Editing a minibinder against an archaeal Roadblock/LAMTOR2 protein

The target, a Roadblock/LAMTOR2 domain-containing protein from Archaea: MNYMNNSNLGKIKEANQLLHELNQKANLDGIIFAYRDGGVIIKIIGDEFNSKNFTSMCASVLESAVGIGETMGNRKINKIITELAEKTIFIFECDNKTFLIMIVKKESNINLIFSKLQEYIQSLAKLY

The starting binder, 82 residues long: MSAALRAFARLFRLLFVFLLGEIESLFPPRVEGNRLRFVVRYRDENGERRVAEAYVEVPEASDPSASPRSFVRQLREALRSI

Folding the sequences together gives this model.
């Protein structure tokens, strides 16, 4: 579902600024910000992960992980980390409507991600 | 619980196949510390055998009575039923 329209242009610009800052400061290979149904809001990625199917599949995996947490004493599971040979894919719940995918490489500042990510997520949640 | 874990494992298998192409095997999920870990073995584009993994970190509970150790214990018991 495409959520963009004229009334949302200010939110998109502000969210885009936040995500570009995070991408540059953490030295990521890219970021996707999307609705929980797989609808993309913002992409800052190269060609390798620029597939609609990738985002939708990440959304489905996140939804299933949330379900496991609910089954296991109603715990809030909101983070999935997939480590590949050269990259790591982080899938983070932002809120009940949106989530974030980050493409992390060996040169990325992982400490900055874990120390600052909640601030970025909270700012994004205020916008959406 | 074991049905929910099997569903999650199948979705992760699909994600790994999408990311890596063919995979050789998906190992049973395991609890490691405060993580639920999924491991897959595959061959890269050079034919070399490699391992990829994904995990779910248990968030620190906001309820003082719901400790990370209790959550890990519940996960381990659930995995025994698989």

The binder's first helix lies across a largely hydrophobic target surface that includes Phe54, Met57, Val61 and Ile68. Its fourth strand pairs with the target's strand at Ile81 and Glu83, and its second helix meets the target's Met72 and Arg75. All structures and outcomes here are model predictions, untested by experiment. Every edit is in the binder, and each mutant is built from and compared with the reference, the best design so far.

1. What does Ala66→Tyr, in a loop, do to the starting design? The mutant ranks worse. Ala66 only grazes the target's Arg75, and with tyrosine the complex cannot be modelled reliably. The large ring may be hard to accommodate here.

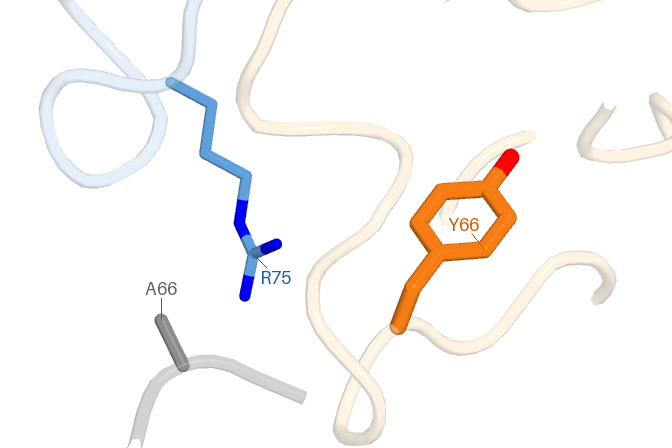
Ala66→Tyr overlaid on the reference pose near Arg75, with the old side chain gray, the new one orange and target residues blue. These views use one predicted model apiece and draw its polar contacts as dashes; the text counts only contacts that most of the models share.

2. How does Phe18→Leu, in the first helix, fare? Predicted binding is about the same. Leucine keeps the ring's contacts with the target's Phe54 and Met57 but gives up Asn53. A smaller hydrophobic side chain seems sufficient, though the reference stays as it is.

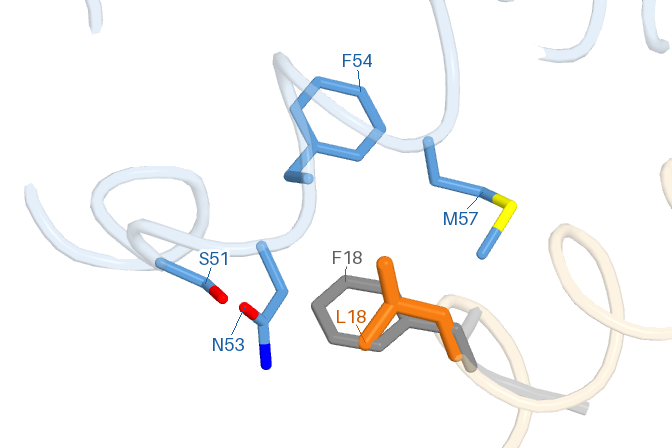
Phe18→Leu with the target's Asn53, Phe54 and Met57.

3. What follows from Phe8→Tyr/Phe18→Leu, both in the first helix? This mutant is expected to be a weaker binder. Phe8 rests against the target's Ser64, Ala65 and Ile68, whereas the mutant has no dependable placement. Since Leu18 alone is tolerated, suspicion falls on Tyr8, whose hydroxyl may suit this mostly nonpolar patch poorly.

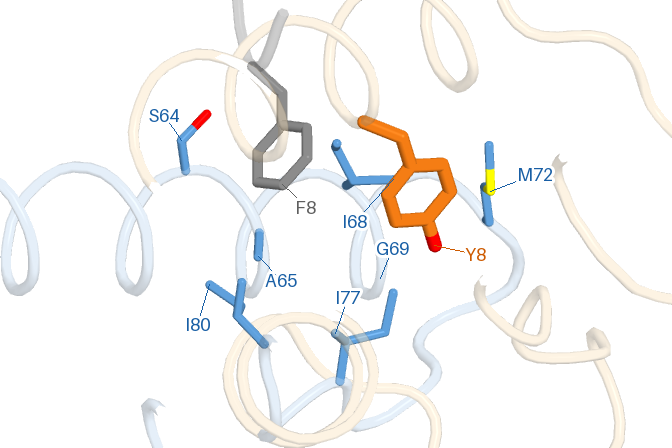
Phe8→Tyr overlaid on the reference pose, with the target's Ser64, Ala65 and Ile68.

4. Does Tyr55→Phe, in the fourth strand, change the ranking? Not appreciably. The backbone hydrogen bond to the target's Ile81 and the contact with Glu83 persist, although packing against Ile81 fades. The hydroxyl appears dispensable, and the edit is not kept.

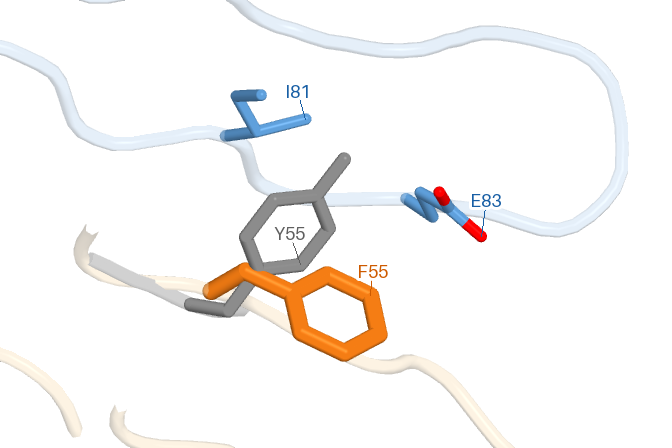
Tyr55→Phe beside the target's Ile81 and Glu83.

5. What about Pro59→Met, in the loop after that strand? Predicted binding is stronger, and this mutant becomes the reference. Proline touches the target's Lys76 and Ile77; methionine also reaches Asn78 and forms a backbone hydrogen bond with Lys76. Proline has no amide hydrogen to donate, so replacing it plausibly lets the strand pairing extend.

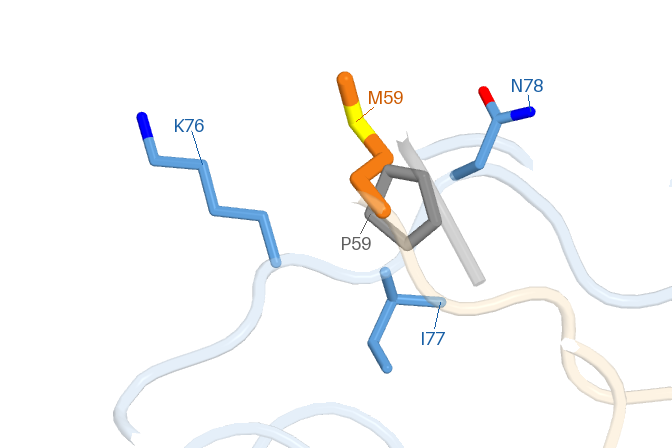
Pro59→Met with the target's Lys76, Ile77 and Asn78.

6. With Met59 in place, how does Ala66→Tyr do? It ranks worse and is dropped. This time the ring settles against the target's Arg75, which alanine only brushes. That added contact does not explain the decline, but both tyrosine mutants suggest that this loop prefers the smaller residue.

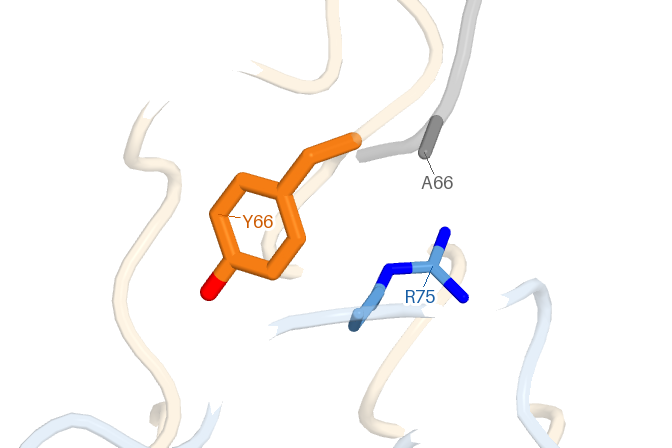
Ala66→Tyr near the target's Arg75, with the old binder overlaid on the new pose.

7. What is the effect of Leu19→Phe, in the first helix? Predicted binding is weaker, so leucine stays. Leu19 lies against the target's Phe54 and Leu84, and phenylalanine adds Phe49 and Ile89. The contacts alone cannot account for the loss; the rigid ring may fit this hydrophobic pocket less comfortably.

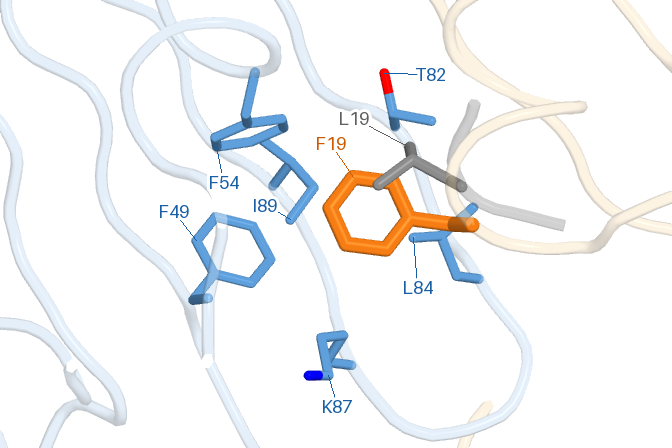
Leu19→Phe among the target's Phe49, Phe54, Leu84 and Ile89.

8. How does Val58→Ile/Phe71→Leu, in the fourth strand and second helix, compare? The mutant is expected to be a stronger binder, and both edits enter the reference. Ile58 keeps valine's contact with the target's Arg75, while residue 71 shifts from the target's Met72 to Arg75. The pair may fit better around arginine's aliphatic stem, but this mutant cannot separate their contributions.

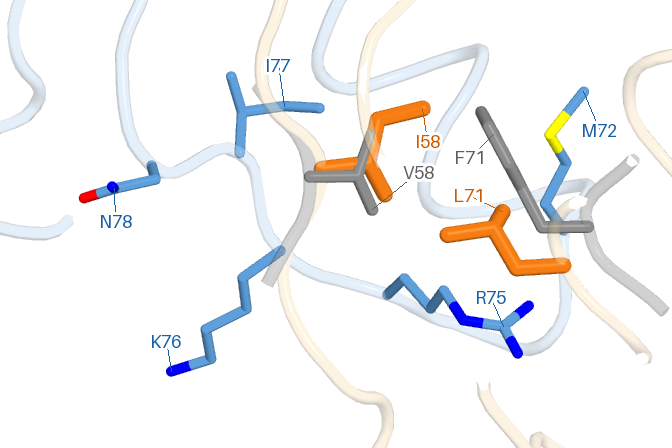
Val58→Ile/Phe71→Leu with the target's Met72, Arg75 and Ile77.

9. Where does Phe8→Lys/Val56→Ala, in the first helix and fourth strand, rank? Far worse than the reference. Phe8 covers the target's Val61, Ser64, Ala65 and Ile68, and Val56 meets its Ile77 and Ile80; the mutant yields no trustworthy binding arrangement. Putting a charge on a hydrophobic patch and trimming a packed side chain could each be costly, so neither can be singled out.

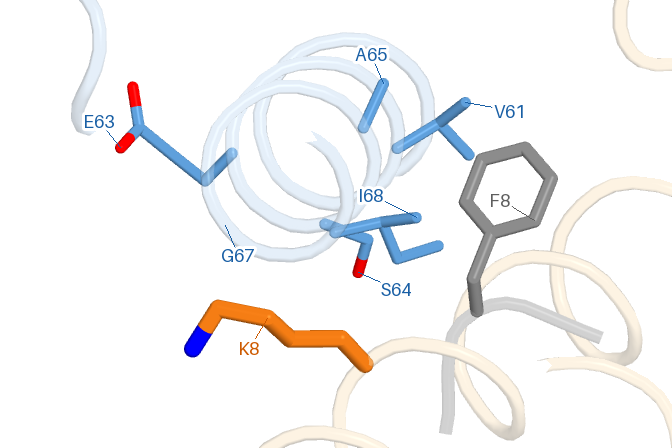
Phe8→Lys with the target's Val61, Ser64, Ala65 and Ile68.

10. What happens with Glu53→Ala, in the fourth strand? Predicted binding is stronger, making this the new reference. The binder's Glu53 forms a backbone hydrogen bond with the target's Glu83, but also holds a negative charge close to it. Alanine keeps the bond and removes the charge, probably relieving repulsion.

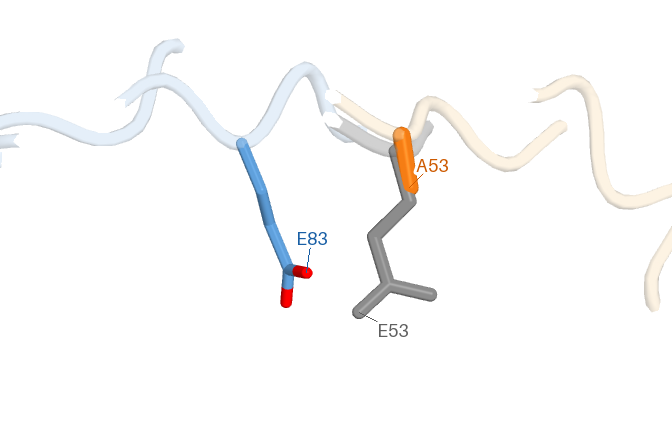
Glu53→Ala opposite the target's Glu83.

11. What comes of the reversion Leu71→Phe, in the second helix? The mutant ranks about the same, and Leu71 remains. Leucine now touches the target's Met72 and Arg75, while phenylalanine touches only Arg75. Since either residue serves, the earlier paired gain probably owes more to Ile58.

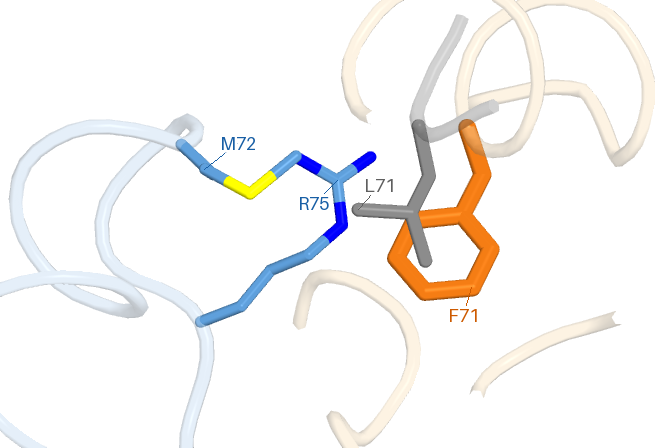
Leu71→Phe with the target's Met72 and Arg75.

12. How does Leu5→Ala, early in the first helix, perform? Predicted binding is essentially unchanged. Leucine leans on the target's Ile68, which alanine scarcely reaches, and the binder's Ala4 and Leu36 also lose touch with it. These contacts seem to matter little, and the reference stands.

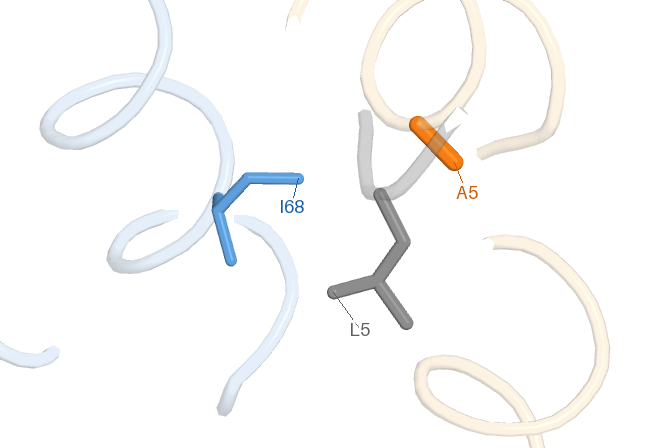
Leu5→Ala near the target's Ile68.

13. What does Ala53→Val/Glu57→Lys do in the fourth strand? The mutant is expected to be a weaker binder and is discarded. The binder shifts, and residue 53 loses its backbone bond to the target's Glu83. Glu57 has backbone bonds to the target's Asn78 and Lys79, plus a salt bridge to Lys79; Lys57 bonds to the backbone of Ile81 instead, suggesting that the strands slip out of register. Repulsion from Lys79 is a plausible cause, but valine may contribute.

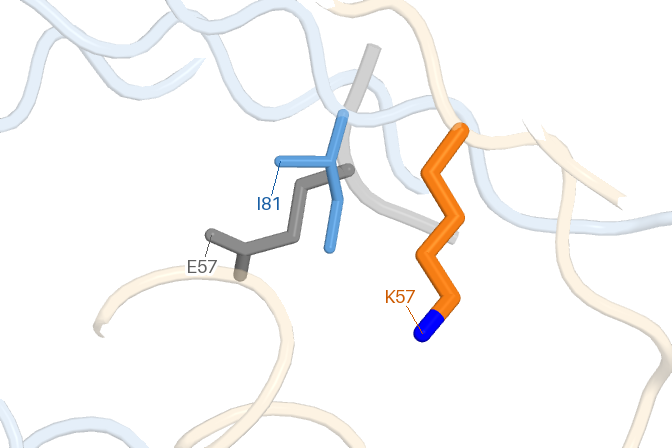
Glu57→Lys near the target's Ile81, with the old binder overlaid on the new pose.

14. What is the outcome of Leu5→Phe, in the first helix? It ranks level with the reference and is not adopted. The ring retains the target's Ile68 and adds Met72, while the binder's Met1 loses the target's Thr71. With alanine, leucine and phenylalanine all comparable, this position seems indifferent to size.

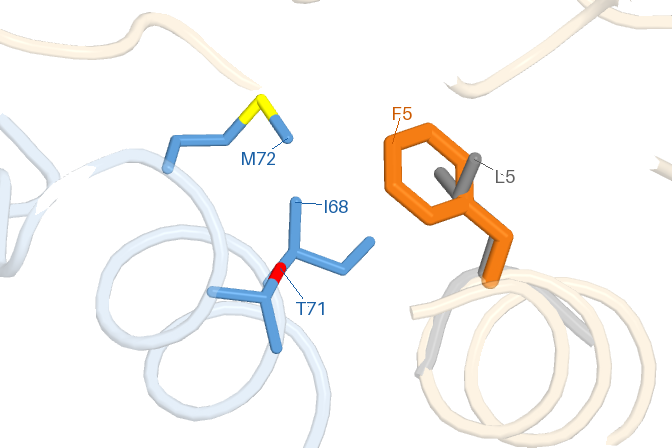
Leu5→Phe with the target's Ile68, Thr71 and Met72.

15. And Ala7→Leu, in the same helix? Predicted binding hardly moves, so alanine stays. Leucine makes fuller contact with the target's Ser64, which alanine only skims. A small polar residue probably offers too little hydrophobic surface to reward the extra bulk.

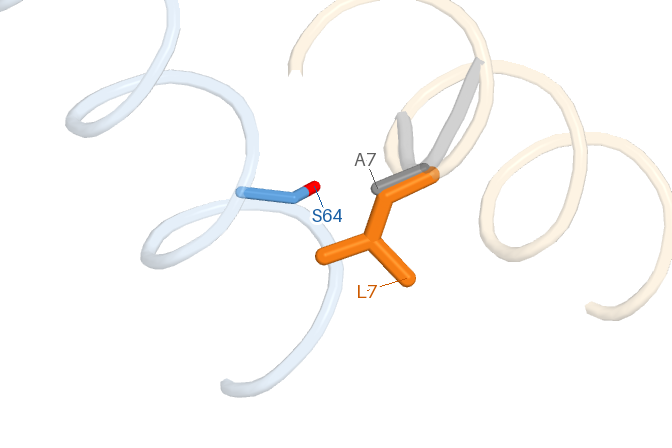
Ala7→Leu beside the target's Ser64.

16. How does Phe8→Ile, in the first helix, turn out? It ranks better and becomes the reference. Isoleucine keeps the target's Ser64, Ala65 and Ile68 but gives up Val61, which the binder's Leu11 picks up. Further along, the binder's Phe16 and Phe18 gain the target's Leu84 and Asn50, respectively, though some contacts elsewhere lapse. A compact nonpolar side chain may let the helix seat better, consistent with the weaker predictions for the mutants carrying Tyr8 or Lys8.

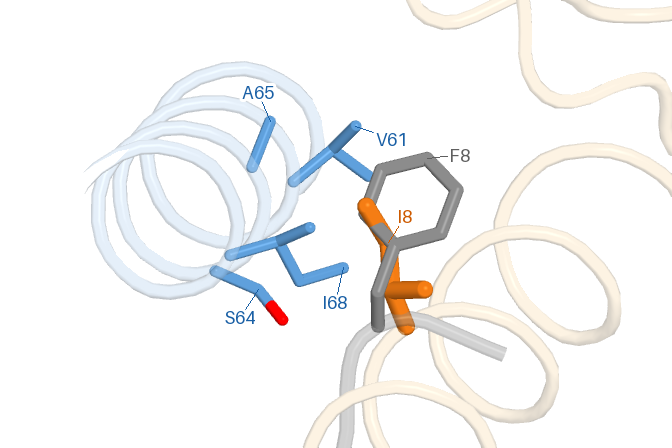
Phe8→Ile with the target's Val61, Ser64, Ala65 and Ile68.

17. What does Ala53→Gly bring to the fourth strand? The mutant is expected to bind about as well, and alanine is retained. The backbone bond to the target's Glu83 survives, and the binder's Arg37 gains a salt bridge to that residue while Tyr55 loses contact with it. This supports the idea that alanine helps by removing a charge, since its methyl group is expendable.

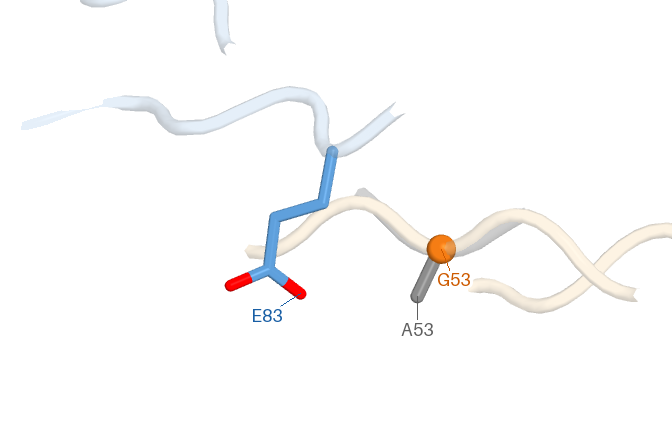
Ala53→Gly opposite the target's Glu83.

18. Where does Leu14→Ile, in the first helix, leave the ranking? About where it was, so the edit is not kept. Isoleucine sits more fully against the target's Met57 than leucine does, but the binder's Phe16 loses the target's Leu84. The two changes may offset each other.

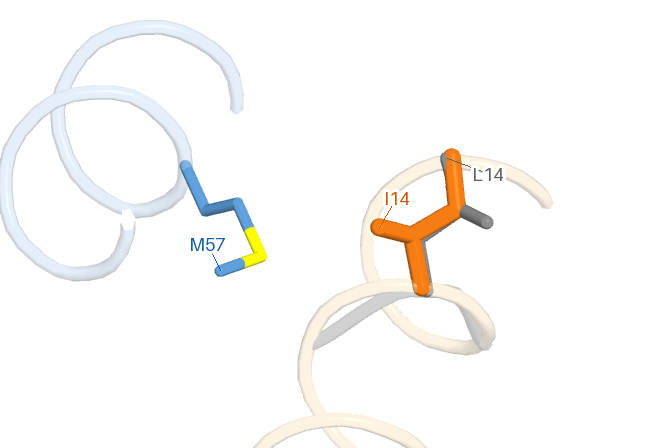
Leu14→Ile beside the target's Met57.

19. How does Arg35→Ile, in the third strand, fare? Predicted binding is much the same, and arginine stays. Arg35 holds a positive charge near the target's Lys79, whereas isoleucine makes no consistent contact with the target. Removing a like charge does not help here, perhaps because these long, flexible side chains can already avoid each other.

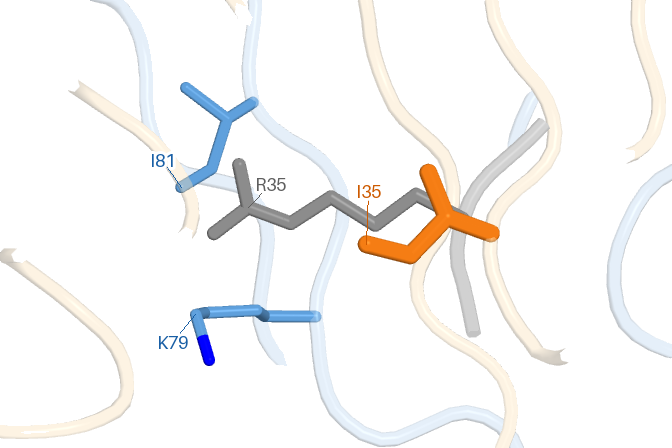
Arg35→Ile with the target's Lys79 and Ile81.

The best design overall is mutant 16, carrying Phe8→Ile/Glu53→Ala/Val58→Ile/Pro59→Met/Phe71→Leu. It ranks far better than the start, and its interface is predicted with confidence.

Its sequence: MSAALRAIARLFRLLFVFLLGEIESLFPPRVEGNRLRFVVRYRDENGERRVAAAYVEIMEASDPSASPRSLVRQLREALRSI

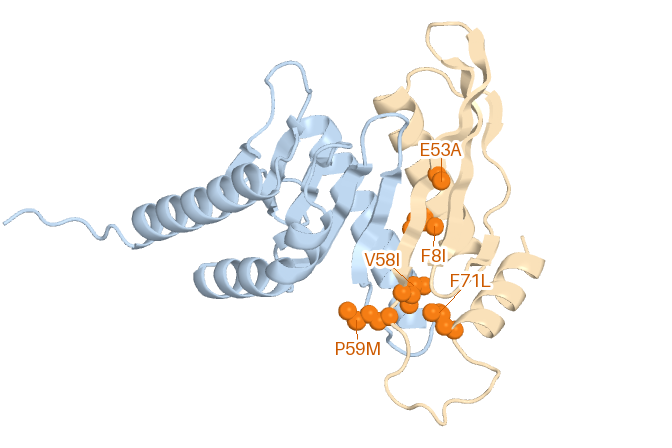
The final complex, with the target pale blue, the binder pale orange and the side chains that differ from the start as orange spheres.

For this target, the predictions favor a hydrophobic helix face alongside a paired strand. The binder's Ile8, Leu11, Phe12, Leu15, Phe16, Phe18 and Leu19 cover the target's helical surface and neighboring residues such as Ile80 and Leu84. Position 8 does best with a compact nonpolar side chain, and position 19 prefers leucine to phenylalanine. Positions 5, 7, 14 and 18 tolerate the nonpolar swaps tried.

Along the strand, the predictions favor backbone bonds from binder positions 53, 55, 57 and 59 to the target's stretch from Lys76 to Glu83. That suggests a small uncharged residue at 53, an aromatic at 55, glutamate at 57 facing the target's Lys79, and methionine over proline at 59. Near the target's Arg75, isoleucine at 58 works with either leucine or phenylalanine at 71. The choices to avoid are an acid facing the target's Glu83, tyrosine at 66 and, probably, a polar group at 8. The pairs Lys8 with Ala56 and Val53 with Lys57 are also disfavored, and extra contact alone is no assurance of stronger predicted binding.